The target is a bacterial STAS domain-containing protein.

Target sequence: MTSTSLEHEDLREDLRRIRLGGRLDMVGVGEIELRFTSLAASKPMRVLVDLTGVSFLASVGLRCIIHSARAQEQKGGRMALLVGDNTLVRSTLETVGVSDIIPVCSDEASAIDALSG

Starting minibinder sequence: QSRAFRRILERFLPGELLDPFLRALEERFGIPIDSPAQFREVLRKQREENRENDGGLFSEDEIDALERALDEAE

Predicted complex (target, then binder):
């Protein structure tokens, strides 16, 4: 099954968790990009993007996440990425240097702490 | 021109990560990426890897779209 999922929860008034699952390729991103952008970047918030359930992170998925992170930063909010023990996604993010732009975290507590700044 | 090639790539890659991303691809496949022809060879190799496993940076549909954009730029 290659379907892509997006779920979200407001943990606090200014803290939102967006959980992505499945493949973030062109088809998958196309299915969820509008919802993701609205949830991640439409107003200033602290946004935790949970990638622990992502099985494949393609370049368009990276672009979507980075653009939303920059939009959030421009509004005075912030984004952090939660990868947990998802070694394939972590390796991709580290190889292309995403951690220089967005905090990449191993656990939710660390991600929430990164969003506190 | 080299600038037009970069504009095509920026539709699929974050602009601030373009150079690190290209260097990662060059290292992975052992092919310098200074021209569209070299990039097409990288895409061909990535498509081949996708058939065997799921370890690439481009999906099949991304490869198709990139090749179309490169064709249109010629």

All structures here, and all verdicts on whether binding rises, falls or holds, are computed rather than measured.

Problem: Does E16V+S59E reduce the binder's predicted affinity? Both positions lie in binder loops: E16 forms a salt bridge with target R70 and touches target I101, while binder S59 rests against target F56.

Solution: Yes, predicted affinity drops, and the starting design remains the running best. The variant has no reliably modelled pose. Valine cannot keep the salt bridge, and the new glutamate may repel target D25, so either substitution could be responsible.

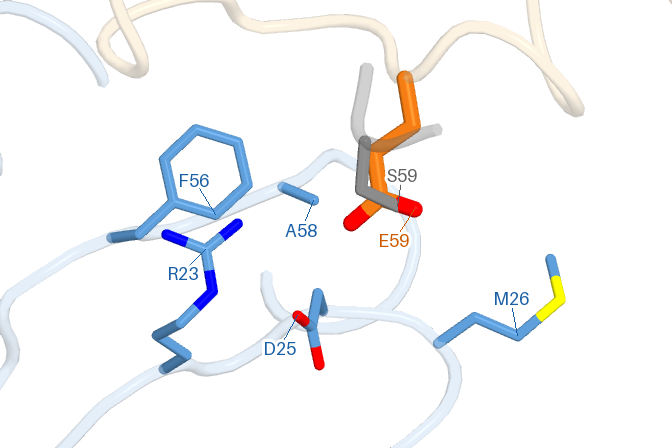
Binder S59E near target D25, M26 and F56, with the old side chain in gray, the new one in orange and target residues in blue. Throughout, dashed lines are the polar contacts of just the one model drawn; the text goes by what most predictions agree on, which may be fewer bonds.

Problem: Would L13M+P20A strengthen the binder's modelled grip? Its loop residue L13 lies against target S59, and P20, in helix 2, grazes target V96.

Solution: Yes, predicted binding strengthens greatly, and this becomes the running best. M13 only brushes target S59 and R63, but A20 settles against target V96, and binder F21 gains contact with target S59 and L62. Removing proline may let helix 2 sit more snugly, though this step cannot separate the two substitutions.

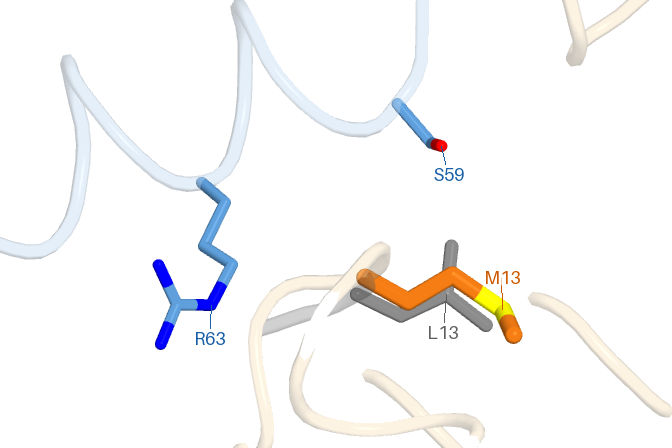
Binder L13M beside target S59 and R63.

Problem: What's the likely effect of F21L+L57Q? Binder F21, in helix 2, touches target S59, L62 and V96. Binder loop residue L57 also meets target V96, and its backbone hydrogen-bonds to that of target S59.

Solution: Likely a large loss in binding, with no dependable pose. One plausible cause is that polar glutamine makes a poor partner for the hydrophobic target V96.

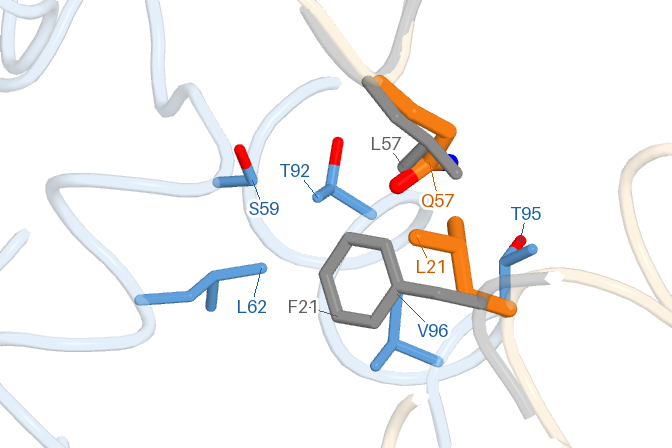
Binder F21L+L57Q with target S59, L62, T92 and V96.

Problem: Is A20F+F58W a favourable change? Binder A20 sits against target V96, and the binder's loop residue F58 against target S59.

Solution: No, it is predicted to be strongly unfavourable. Both side chains grow, so crowding is a reasonable guess, but there is no trustworthy pose to confirm it.

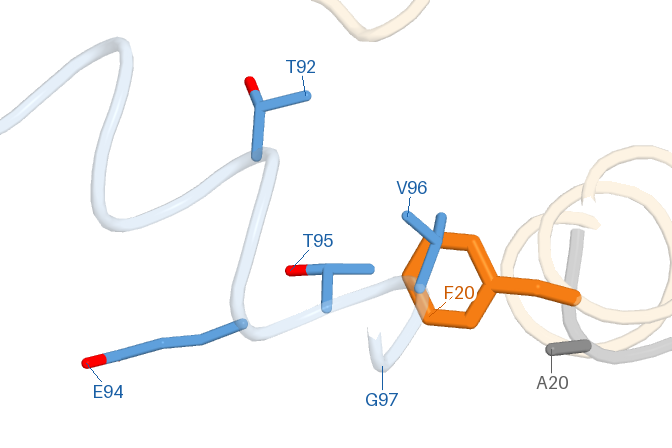
Binder A20F, overlaid on the earlier design's pose, near target T95, V96 and G97.

Problem: If we make D54N+E62D, do we lose predicted affinity? The binder's loop residue D54 forms a salt bridge with target R23 and touches target F56. E62, in binder helix 4, contacts target M26 and V60 and hydrogen-bonds to target S59 and the V60 backbone.

Solution: Yes, predicted affinity falls steeply, and the binder's placement becomes uncertain. Aspartate keeps the charge at 62 but may be too short for those hydrogen bonds. Position 54 loses its charge in the same step, so the cause is not isolated.

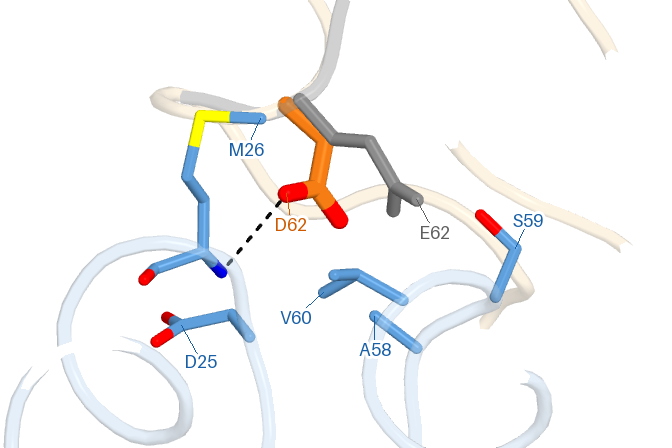
Binder E62D beside target M26, S59 and V60.

Problem: Does E10D+F21E reduce predicted affinity? Binder E10, in helix 1, hydrogen-bonds through its backbone to target R63, while the F21 ring lies against target S59, L62 and V96.

Solution: No, predicted affinity stays about the same, and the running best is unchanged. D10 has no consistent target contact, while E21 trades the ring's packing for a hydrogen bond to target S59. That bond may compensate, and the ring itself appears dispensable.

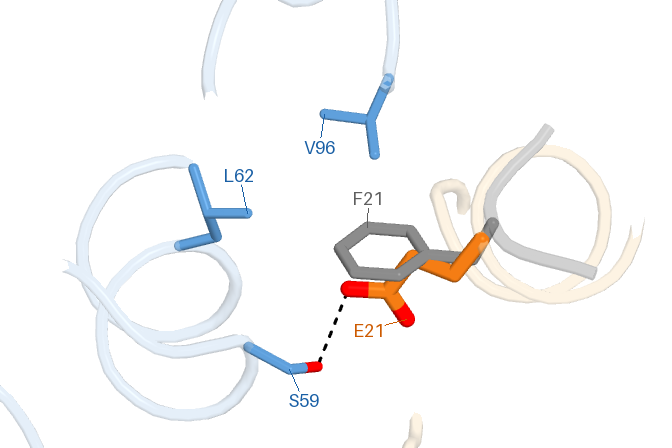
Binder F21E with target S59, L62 and V96.

Problem: Would P14I+F58Y tighten the modelled grip? The binder's loop residue P14 nestles against L62, R63 and I66 on a target helix, and binder F58 touches target S59.

Solution: No, the predicted grip is much weaker, and no convincing pose emerges. Proline's rigidity may shape the loop to fit that helix, although tyrosine's added hydroxyl could also interfere.

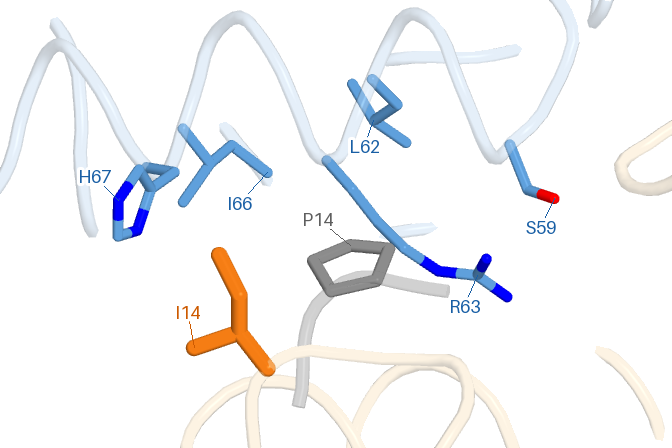
Binder P14I near target L62, R63 and I66.

Problem: What should we expect from E16Y+E62Q? Binder E16 pairs with target R70 and touches target I101, while binder E62 hydrogen-bonds to target S59 and V60.

Solution: Expect a large loss in binding, with the pose unresolved. Both substitutions remove a negative charge. Tyrosine cannot form the salt bridge, and glutamine may be less suited to the start of a target helix, where exposed backbone NH groups favour a carboxylate.

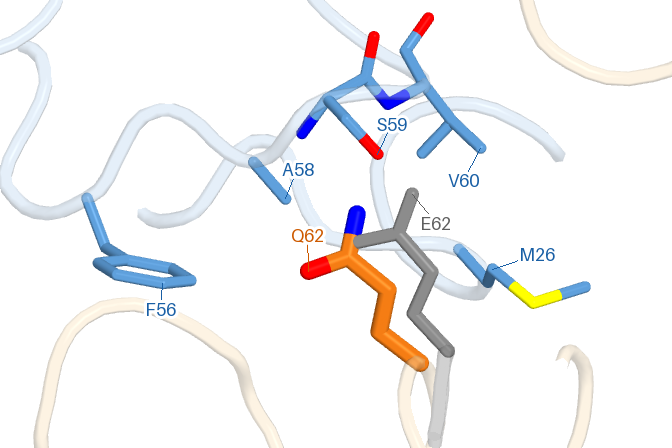
Binder E62Q, overlaid on the earlier design's pose, near target M26, S59 and V60.

Problem: Does E16D+L57N favour binding in the model? Binder E16 reaches target R70 and I101, while binder L57 meets target V96 and the backbone of target S59.

Solution: No, the prediction is strongly unfavourable and gives no reliable pose. The shorter acid may struggle to reach the arginine, and asparagine, like glutamine earlier, puts a polar group by a hydrophobic surface.

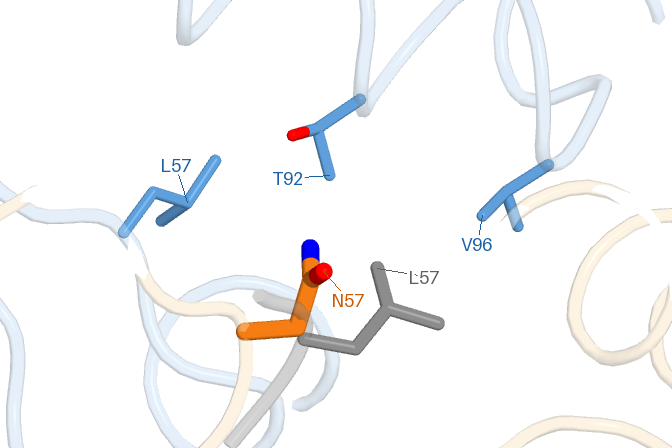
Binder L57N near target T92 and V96.

Problem: Would F12S+P14Y cost us predicted affinity? Binder F12, in helix 1, leans on target M26 and V60, and its backbone hydrogen-bonds to target S59 and V60. Binder P14 fits against target L62, R63 and I66.

Solution: Yes, computed affinity falls sharply, leaving no credible pose. Serine probably gives up hydrophobic packing, while tyrosine replaces a compact, rigid residue with a bulky one. Either might be enough.

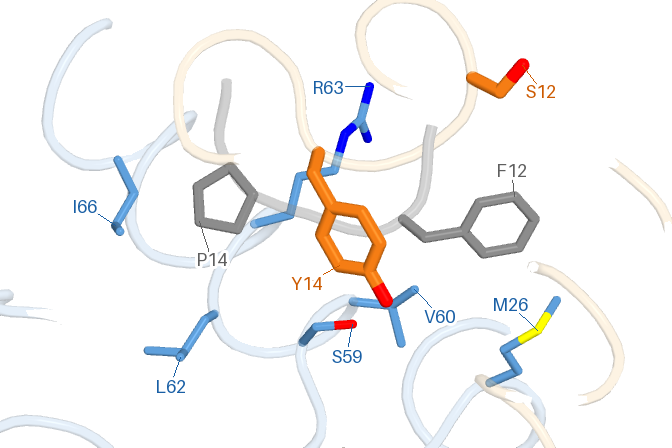
Binder F12S+P14Y, overlaid on the earlier design's pose, with target M26, V60, L62, R63 and I66.

Problem: Does D54Y+L57F lower predicted affinity? Binder D54 has its salt bridge to target R23 and contact with target F56. Binder L57 touches target V96 and shares a backbone hydrogen bond with target S59.

Solution: No, predicted affinity rises, and both substitutions join the running best. Y54 gives up the salt bridge and only skims target L88. F57 keeps the backbone bond and rests against target T92. A hydrophobic side chain at 57 may suit this surface, consistent with the earlier polar variants, but the gain belongs to the pair.

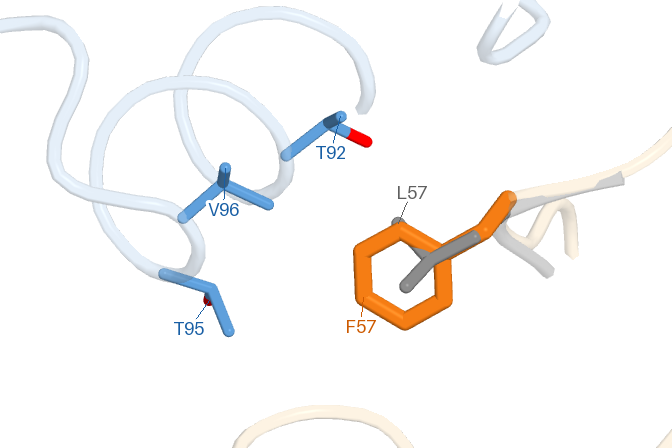
Binder L57F beside target T92, T95 and V96.

Problem: Would F58L+D61S strengthen predicted binding? Binder F58 touches target S59. D61, in binder helix 4, lies against target M26 and the like-charged D25, and hydrogen-bonds to the backbone of target M26 and V27.

Solution: No, modelled binding weakens greatly, and the pose is uncertain. Serine may be unable to sustain those hydrogen bonds, which could outweigh any relief from charge repulsion.

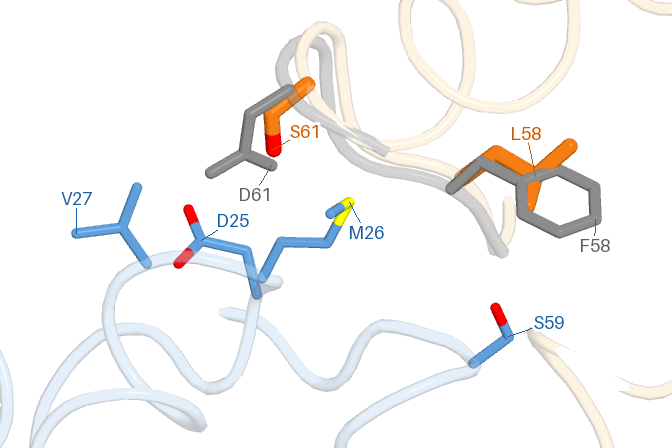
Binder F58L+D61S with target D25, M26, V27 and S59.

Problem: What's the likely result of F21I+F58L? Binder F21 contacts target S59, L62 and V96, and binder F58 also meets target S59.

Solution: Likely a gain in binding, and the pair enters the running best. I21 retains only target V96, and L58 lightly brushes target F56 and S59. Elsewhere, binder E16, L17 and E62 gain contacts with target I66, G97 and A58, respectively, so smaller side chains may let other residues settle closer. Since F58L is tolerated here, D61S looks the likelier cause of the previous loss.

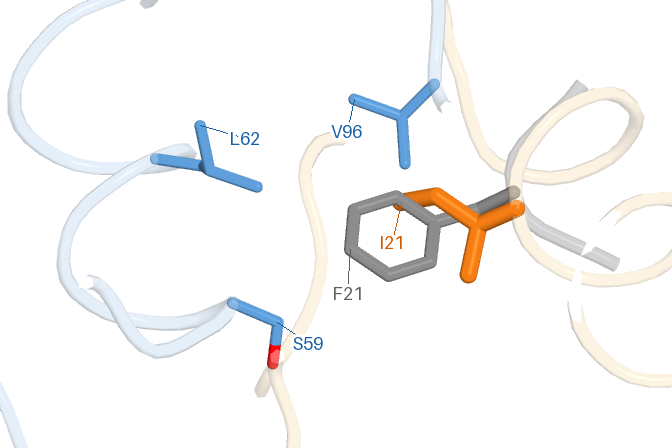
Binder F21I with target S59, L62 and V96.

Problem: Is R11K+N53G a favourable change? Binder R11, in helix 1, hydrogen-bonds through its backbone to target R63, while the binder's loop residue N53 has no consistent target contact.

Solution: No, it is predicted to be unfavourable. K11 merely grazes target R63, and G53 makes no lasting contact. Binder A20 picks up target V96, but binder L17 loses target V96 and G97, suggesting a shift in how the binder sits.

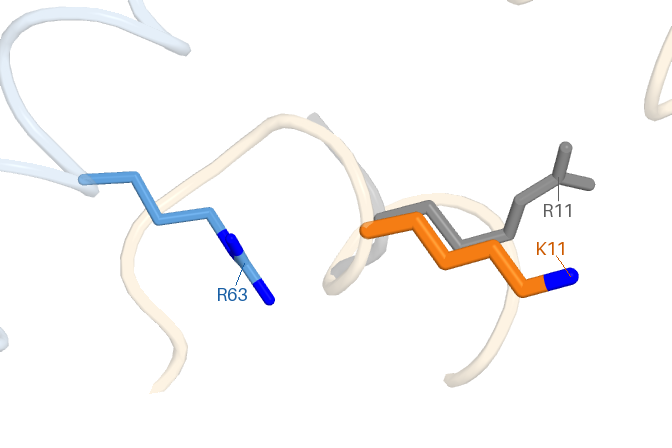
Binder R11K beside target R63.

Problem: If we make R11K+N50L, do we lose predicted affinity? Binder R11 has that same bond to target R63, and N50, in binder helix 3, does not regularly touch the target.

Solution: Yes, predicted affinity falls, even though L50 reaches target F56. Again the bond to target R63 disappears and binder L17 loses target V96 and G97. The repetition implicates R11K, though the contacts do not explain why lysine would disturb a backbone bond.

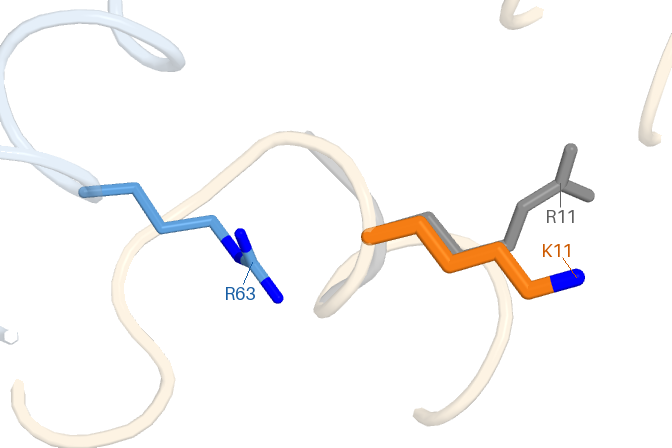
Binder R11K shown with target R63.

Problem: Does A24N+D61M reduce predicted affinity? A24, in binder helix 2, just reaches target T95, while binder D61 hydrogen-bonds to the backbone of target M26 and V27.

Solution: Yes, predicted affinity drops greatly, with no dependable pose. Methionine cannot reproduce aspartate's hydrogen bonding, which fits the earlier result with serine, though A24N may contribute.

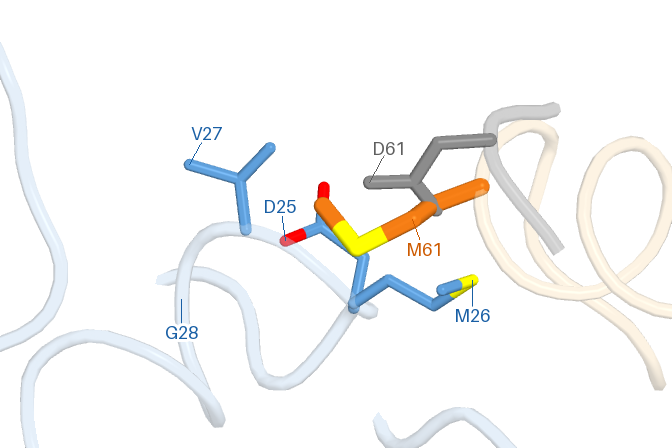
Binder D61M, overlaid on the earlier design's pose, near target D25, M26 and V27.

Problem: Would E16R+E62M strengthen the modelled grip? Binder E16 pairs with target R70 and touches target I66 and I101. Binder E62 lies against target M26 and A58 and hydrogen-bonds to target S59 and V60.

Solution: No, predicted binding is far weaker, and the binder cannot be placed reliably. Arginine probably repels target R70, and methionine lacks the carboxylate that made the hydrogen bonds.

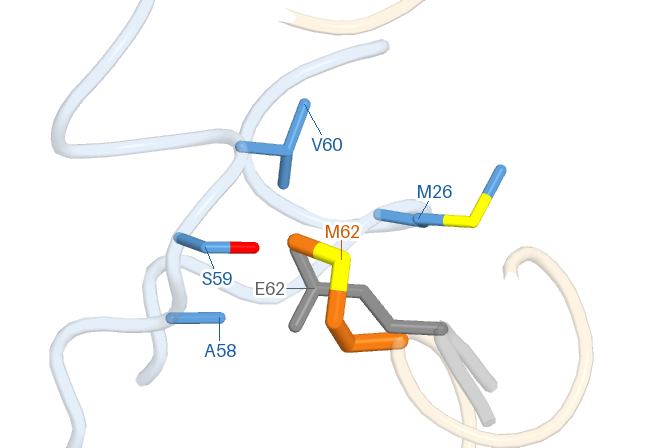
Binder E62M, overlaid on the earlier design's pose, near target M26, A58, S59 and V60.

The best design overall carries L13M+P20A+F21I+D54Y+L57F+F58L. It is predicted to bind far better than the start, with a confidently modelled interface.

Final sequence: QSRAFRRILERFMPGELLDAILRALEERFGIPIDSPAQFREVLRKQREENRENYGGFLSEDEIDALERALDEAE

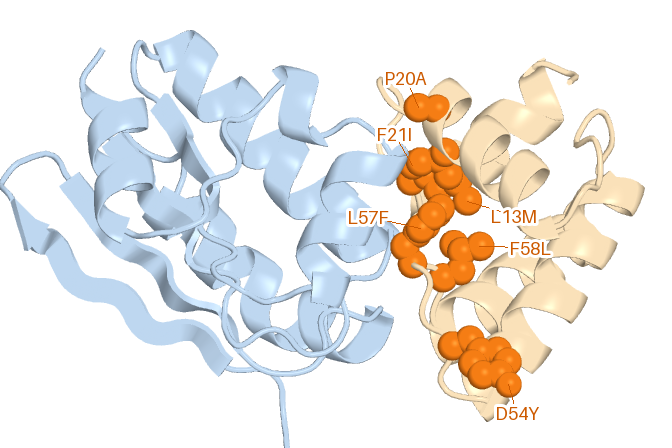
The final complex, with the target in pale blue, the binder in pale orange and side chains that differ from the start as orange spheres.

For this target, the predictions favour a binder with well-placed acids: E16 beside target R70, D61 at the backbone of target M26 and V27, and E62 at target S59 and V60. Every step that replaced one fared worse, even when the charge was kept, although each also carried a second substitution.

They also favour hydrophobic contact from binder F12 to target M26, from the compact P14 to target L62 and I66, and from L17, I21 and F57 to the surface around target V96. Binder positions 21 and 58 need no aromatic ring, and 54 can do without its salt bridge. On the same paired evidence, the predictions favour keeping binder R11 and avoiding serine at 12, larger side chains at 14, a bulky ring at 20 and polar amides at 57.